# Substitutions in a minibinder against a bacterial four helix bundle protein

The target is a bacterial four helix bundle protein.

Target sequence: MVKQLLNYCSWRKDMFGFQKLEIYNLSKDIVKDNYRLIKKFPSEERFALVQQMSRAAVSIPSNIAEGTSRMSNKEKAHFINIAYGSLMELVCQMEISLEIGYIEQKEYDDFVKKSKNLAVKMSNFIRTIA

Starting binder sequence: MSEEELLKKLKKALKKQYKDILKDLDKDERKDFKKVKKYLAKFGEDDDYFDDFLDAFVSFRFNHPDAYQAVLDFVADYFAVW

Predicted structure:
């Protein structure tokens, strides 16, 4: 009993459970990379691509956190699928950004490499709880 | 209109959006939204504040799901303006 209470207190102070998940930490990297890339977009994109990409990016970790805190596996899978959809939307917007000339091929390739890694891990997470 | 003049107007509109959202929030929601805005601004100046911003943003959603959409819109608009 005392040992279990000490472990509980240690966990609660510093971290939520989802903060330790690899998919959550990988999604944080995606948000940071997106933020760095969109800073150089032209001002006419502020309320087009920049706004849309920012919304998609921050939705990824937000939905991962929501899903993994749910008790039912059906609800977990639902929110992780929403996060996956936001990731795919962002990848699409990055491809458009490359084709228009706002980012370079290396920047796109590096972003997609991290995005594919996250996508696989989210799929595996869903499969594990299925 | 010059780009500098446009940006000044957009920053003013963003300040109005922030205040309008606050008016619609209860006391606990206002406290938590102010924390989101604080760390969002700090993250814009220093990447070391990213975790603080994201923690505040995610916690806001957990505690105040009905107000989340307005705060998400504000965050997206904030990144667009500065």

Every structure and outcome here is a computed prediction, and none has been measured in an experiment.

## Helices 3 and 4 of the binder

Should I prioritize Leu54His when choosing which binders to make?

Result: No, predicted binding falls sharply. In the starting design, Leu54 on helix 3 nestles against the target's Tyr24, Lys28 and Pro61. The variant cannot be placed reliably on the target, perhaps because a polar ring suits this largely nonpolar patch poorly. The starting sequence remains the working design, against which each variant is judged.

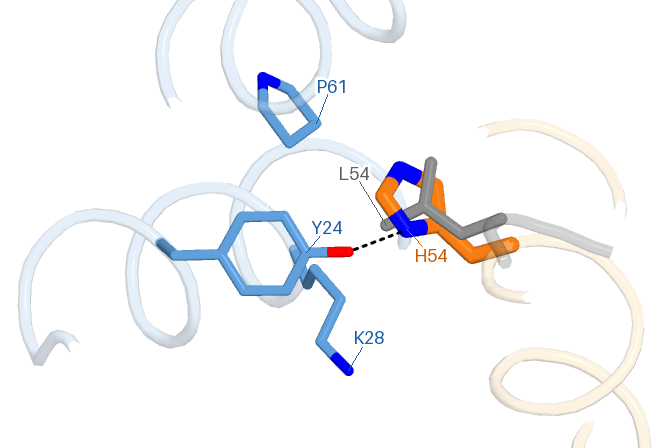
Leu54His, with the old side chain in gray, the new one in orange and the target's Tyr24, Lys28 and Pro61 in blue. In every panel, a dashed line is a polar contact in that particular model; a bond that most other predictions lack is treated as absent in the text.

Is Leu72Gly a gain, a loss or neutral for binding?

Result: A large predicted loss. Leu72 on helix 4 lies against the target's Arg55, and with glycine no dependable complex emerges. Glycine removes the side chain and tends to loosen helices, and either effect could contribute.

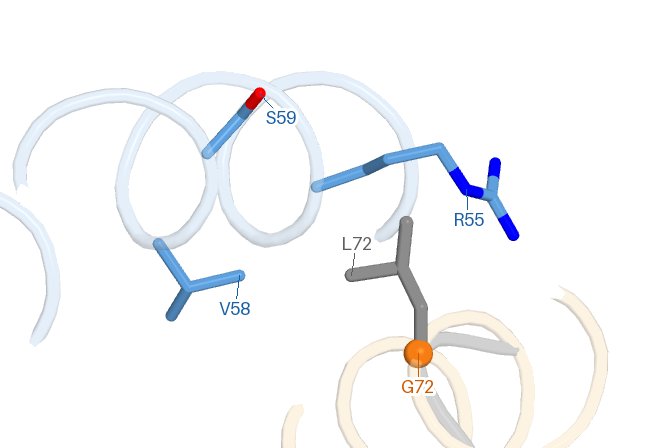
Leu72Gly beside the target's Arg55, Val58 and Ser59.

Could you tell me whether Ala80Tyr is likely to hurt the interaction?

Result: Yes, it is predicted to hurt badly. Ala80 on helix 4 sits against the target's Arg46 and Phe47, close enough for its backbone to hydrogen-bond to that arginine. The variant's placement is uncertain, but so close an approach probably leaves no room for a ring.

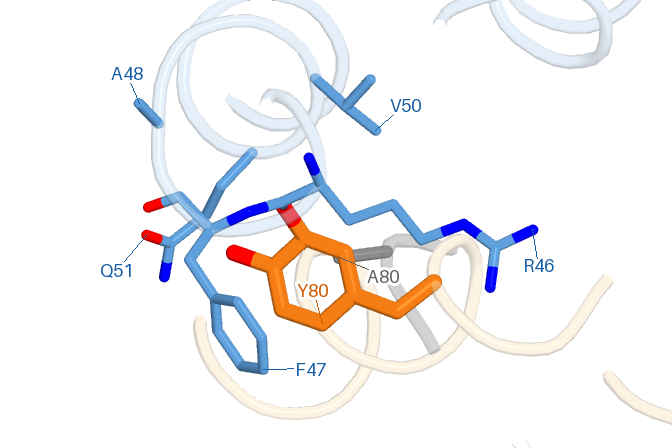
Ala80Tyr among the target's Arg46, Phe47, Val50 and Gln51.

Does Leu72Asp deserve priority?

Result: No, modelled binding drops steeply, and no trustworthy arrangement is found. Aspartate might seem a natural partner for the target's Arg55, but arginine also has a hydrocarbon stem. Leucine probably covers it in a way that a short, charged side chain cannot.

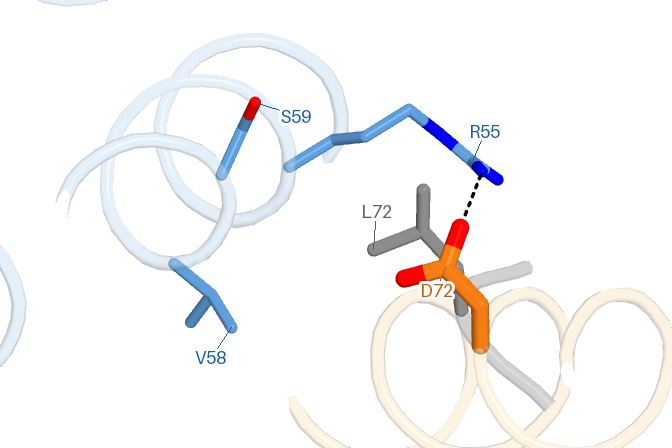
Leu72Asp beside the target's Arg55, Val58 and Ser59.

How would you label Asp51Gln: gain, loss or neutral?

Result: A loss in predicted binding. Asp51 on helix 3 forms a salt bridge with the target's Lys28. The variant's contacts are too uncertain to read, but glutamine is uncharged, which suggests that the charge pairing matters.

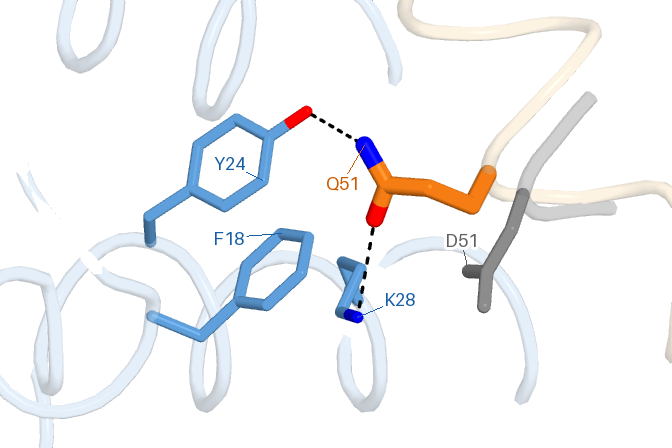
Asp51Gln near the target's Phe18, Tyr24 and Lys28.

Is Phe57Leu likely to hurt the interaction?

Result: No, predicted binding stays about the same. Phe57 on helix 3 rests on the target's Val58, which the smaller leucine only grazes. Binder Arg61 loses a hydrogen bond to target Ser62, while binder Glu3 and Leu7 gain contact with target Ser43 and Arg46, respectively. These shifts may offset one another, and the working design keeps Phe57.

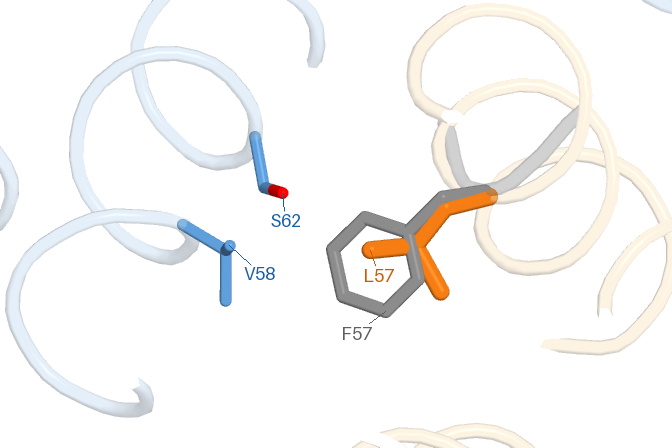
Phe57Leu facing the target's Val58 and Ser62.

## Helix 3 and the target's Arg36 and Ala65

Should I prioritize Asp47Glu?

Result: Yes, predicted binding rises greatly. Asp47 on helix 3 only brushes the target's Tyr35 and Arg36, whereas glutamate lies along Arg36 and forms a salt bridge with it. An extra methylene group apparently brings the same charge within reach. Binder Glu3, Val58 and Ala80 also gain contact with target Ser43, Ala65 and Gln51, respectively. Asp47Glu enters the working design.

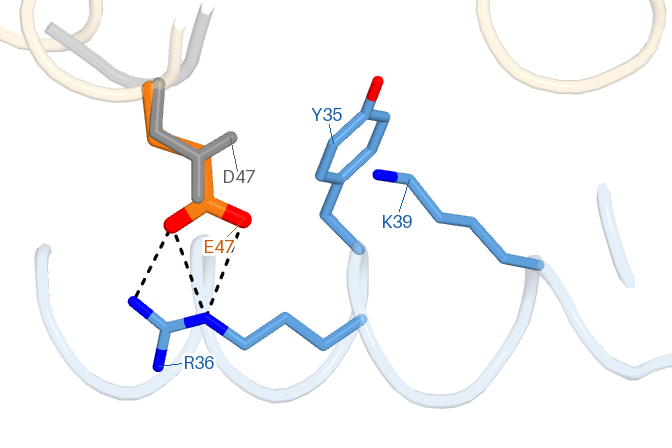
Asp47Glu beside the target's Tyr35, Arg36 and Lys39.

Does Val58Asp count as a gain, a loss or neutral?

Result: A large predicted loss. The binder's Val58 on helix 3 touches the target's Ala65. Aspartate instead meets target Phe18, Tyr24, Pro61 and Ser62, hydrogen-bonding to Tyr24 and the Ser62 backbone. Those bonds probably fail to repay the cost of moving a charge out of water into mostly nonpolar surroundings.

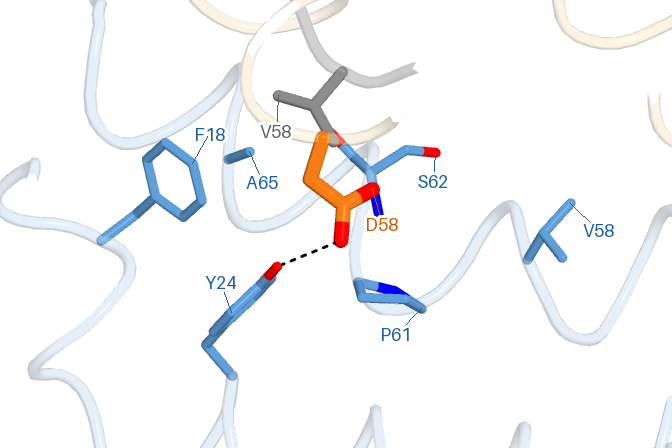
Val58Asp among the target's Phe18, Tyr24, Pro61, Ser62 and Ala65.

## Around the target's Arg55, Gln51 and amino-terminal segment

Would you expect Asp73Gln to hurt the interaction?

Result: No, modelled binding is about unchanged. Asp73 on helix 4 makes a salt bridge with the target's Arg55. Glutamine replaces it with a hydrogen bond, and binder Gln69 also bonds to that arginine, which may compensate. The working design keeps Asp73.

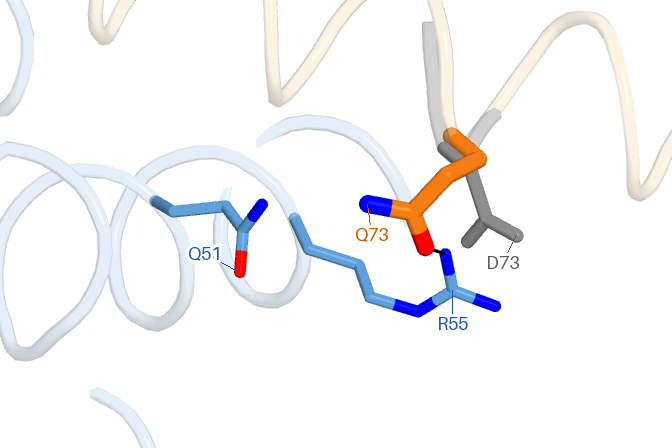
Asp73Gln near the target's Gln51 and Arg55.

Is Asn63Trp worth prioritizing?

Result: No, predicted binding falls a long way. Asn63 on helix 3 has no consistent partner on the target. Tryptophan reaches the target's Tyr8 and Trp11, but the neighboring binder Phe62 loses contact with target Ala65 and Glu66. The new ring may gain its contacts at the expense of more useful ones.

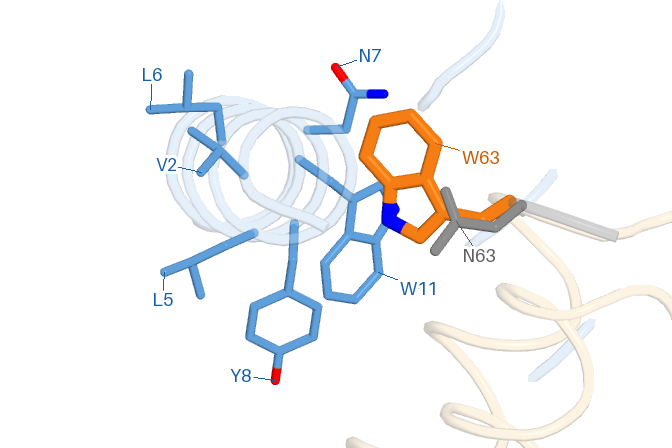
Asn63Trp with the target's amino-terminal residues, including Tyr8 and Trp11.

Which label fits Ala76Ile: gain, loss or neutral?

Result: A predicted loss. On helix 4, both alanine and isoleucine touch the target's Gln51, Ser54 and Arg55. Contacts shift elsewhere, however: binder Leu54 leaves target Tyr24, and binder Val58 trades target Ala65 for Tyr24. The added bulk may nudge the binder into a poorer fit.

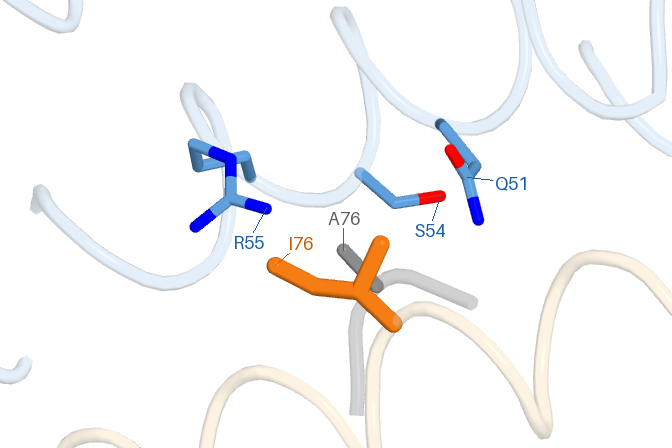
Ala76Ile against the target's Gln51, Ser54 and Arg55.

Could Leu72Ala hurt the interaction?

Result: Yes, predicted binding is much weaker. Leucine's contact with the target's Arg55 disappears, and alanine finds no lasting replacement. Since alanine favors helices, the missing nonpolar side chain is the likeliest explanation common to the glycine, aspartate and alanine variants.

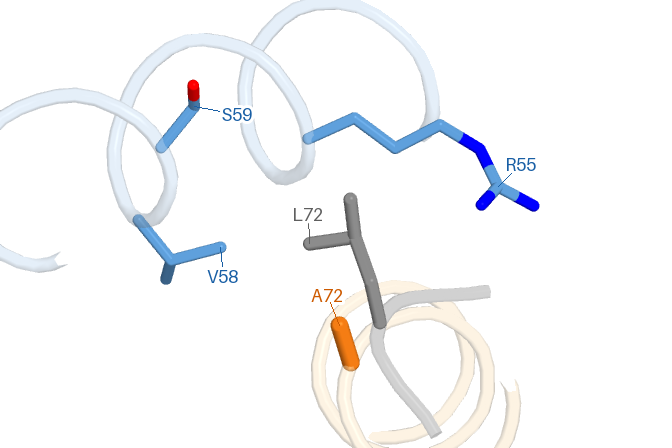
Leu72Ala beside the target's Arg55, Val58 and Ser59.

Should Asp77Ala be among the binders I make first?

Result: Yes, predicted binding rises. Asp77 on helix 4 touches the target's Phe47 and hydrogen-bonds to its Gln51, while alanine merely skims Gln51. Elsewhere, binder Leu10 gains contact with target Arg46, and binder Gln69 bonds to target Arg55. Removing a charge beside an aromatic ring, or steadying the helix, may outweigh the lost bond. Asp77Ala joins Asp47Glu in the working design.

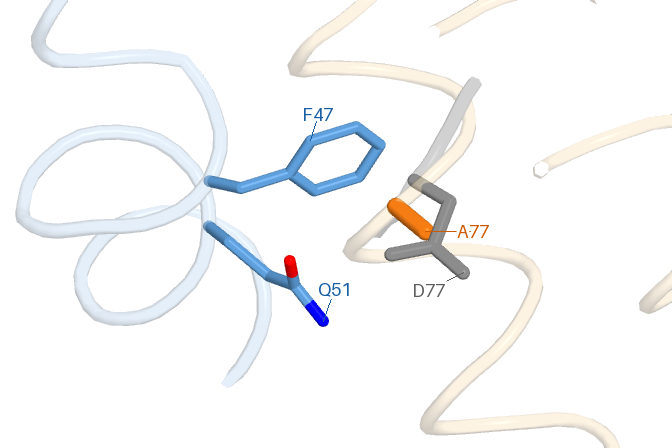
Asp77Ala near the target's Phe47 and Gln51.

## The patch around the target's Tyr24 and Pro61

Is Val58Phe a gain, a loss or neutral?

Result: A large loss in modelled binding. In the working design, valine fits against the target's Phe18 and Ala65. Phenylalanine spreads over target Tyr24, Pro61, Ser62 and Ala65, and binder Leu54 loses its hold on Tyr24 and Pro61. Together with Val58Asp, this suggests that the position needs to be both compact and nonpolar.

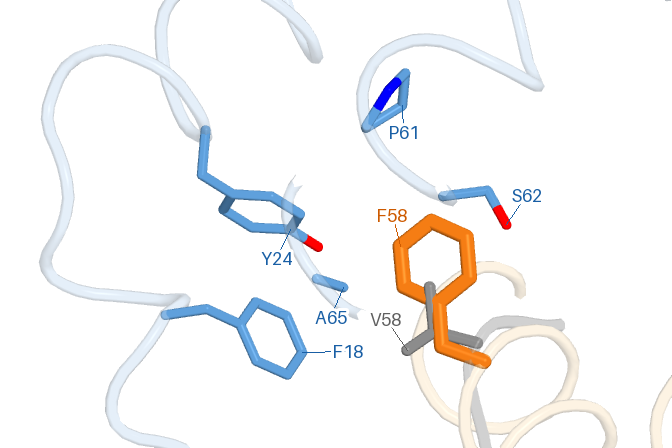
Val58Phe among the target's Phe18, Tyr24, Pro61, Ser62 and Ala65.

Could you tell me whether Leu54Val is likely to hurt the interaction?

Result: Yes, it is predicted to hurt. Leucine spans the target's Tyr24, Lys28 and Pro61, but the shorter valine reaches only Lys28. Nonpolar character alone seems insufficient without leucine's length.

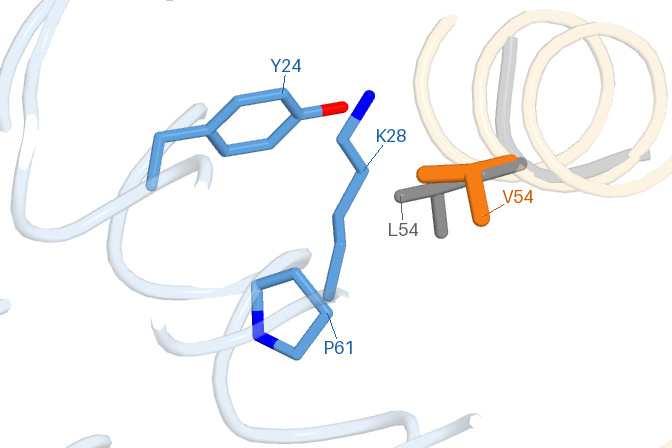
Leu54Val facing the target's Tyr24, Lys28 and Pro61.

## Around the target's Tyr35

Should I give Phe79Leu priority?

Result: Yes, computed binding improves. On helix 4, leucine keeps phenylalanine's contacts with the target's Tyr35 and Ser54. The backbone of binder Trp82 gains a hydrogen bond to target Tyr35 and binder Ala77 meets target Phe47, while the backbone of binder Val81 loses its bond to target Arg46. Leucine may let the helix end settle better, though the contacts do not clearly explain the gain. The working design takes on Phe79Leu.

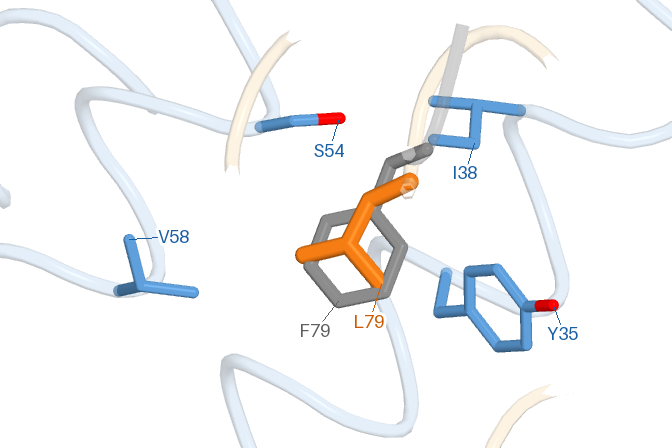
Phe79Leu among the target's Tyr35, Ile38, Ser54 and Val58.

Would you call Gly44Val a gain, a loss or neutral?

Result: Neutral in the prediction. Gly44 on helix 2 hardly reaches the target's Tyr35. Valine makes fuller contact, but binder Glu47 no longer lies closely along target Arg36, so the effects may cancel. The working design keeps Gly44.

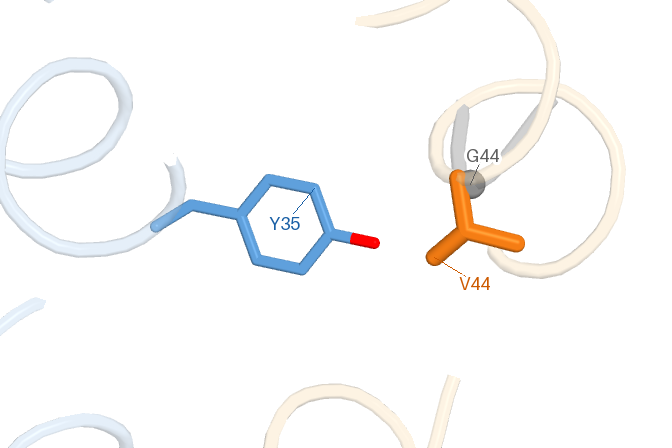
Gly44Val beside the target's Tyr35.

## Helix 1 and the target's Phe47 loop

Is Leu10Tyr likely to weaken the interaction?

Result: No, binding is expected to stay about the same. Tyrosine preserves leucine's contacts with the target's Arg46 and Phe47 and adds a hydrogen bond to the backbone of target Ser43. Binder Ala77 loses contact with target Phe47, possibly offsetting that bond. The substitution is not carried forward.

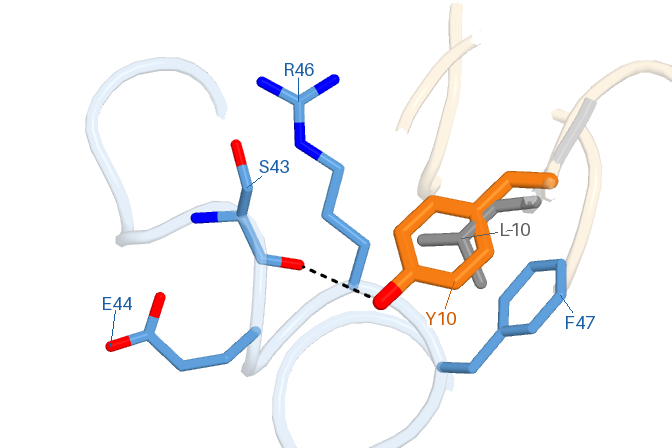
Leu10Tyr near the target's Ser43, Glu44, Arg46 and Phe47.

Should I prioritize Ala13Ile?

Result: There is no particular reason to, as predicted binding is about unchanged. Ala13 on helix 1 lies just within reach of the target's Phe47, and isoleucine rests against the ring. Binder Leu10 already touches that ring, so further cover may add little. Ala13 stays.

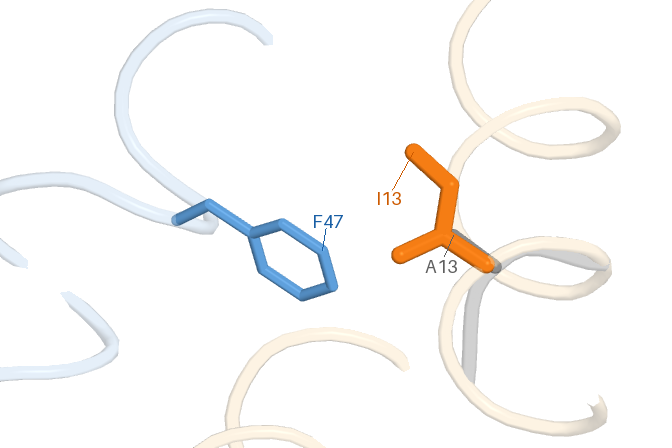
Ala13Ile beside the target's Phe47.

## The whole interface

The best design in the series is Asp47Glu + Asp77Ala + Phe79Leu. It is predicted to bind far better than the starting design, and its interface is modelled with confidence.

Final binder sequence: MSEEELLKKLKKALKKQYKDILKDLDKDERKDFKKVKKYLAKFGEDEDYFDDFLDAFVSFRFNHPDAYQAVLDFVAAYLAVW

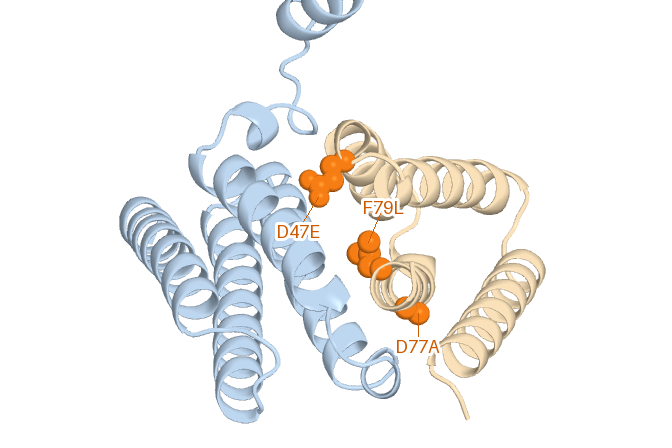
The final complex, with the target in pale blue, the binder in pale orange and the side chains of Asp47Glu + Asp77Ala + Phe79Leu as orange spheres.

The predictions favor a closely fitted nonpolar face on binder helices 3 and 4. They call for leucine at 54 to span target Tyr24, Lys28 and Pro61, compact valine at 58 against target Phe18 and Ala65, and leucine at 72 along target Arg55. Leucine is preferred to phenylalanine at binder position 79, while either serves at 57. Alanine is favored over the alternatives tried at binder positions 76, 77 and 80.

Around that face, the predictions favor acidic side chains that reach the target's basic ones: binder Glu47 for target Arg36, and binder Asp51 for target Lys28. At binder position 73, a neutral hydrogen-bonding side chain does about as well as a charged one. Binder Phe50, Arg61 and Phe62 also make broad contact, though no variant tests them.

The changes to avoid, by these predictions, are polar or charged side chains at binder positions 54, 58 and 72, shorter ones at 54 and 72, loss of the charge at 51, and added bulk at 58, 63, 76 and 80. Extra contact from helices 1 and 2 makes little predicted difference, so the fit of helices 3 and 4 deserves attention first.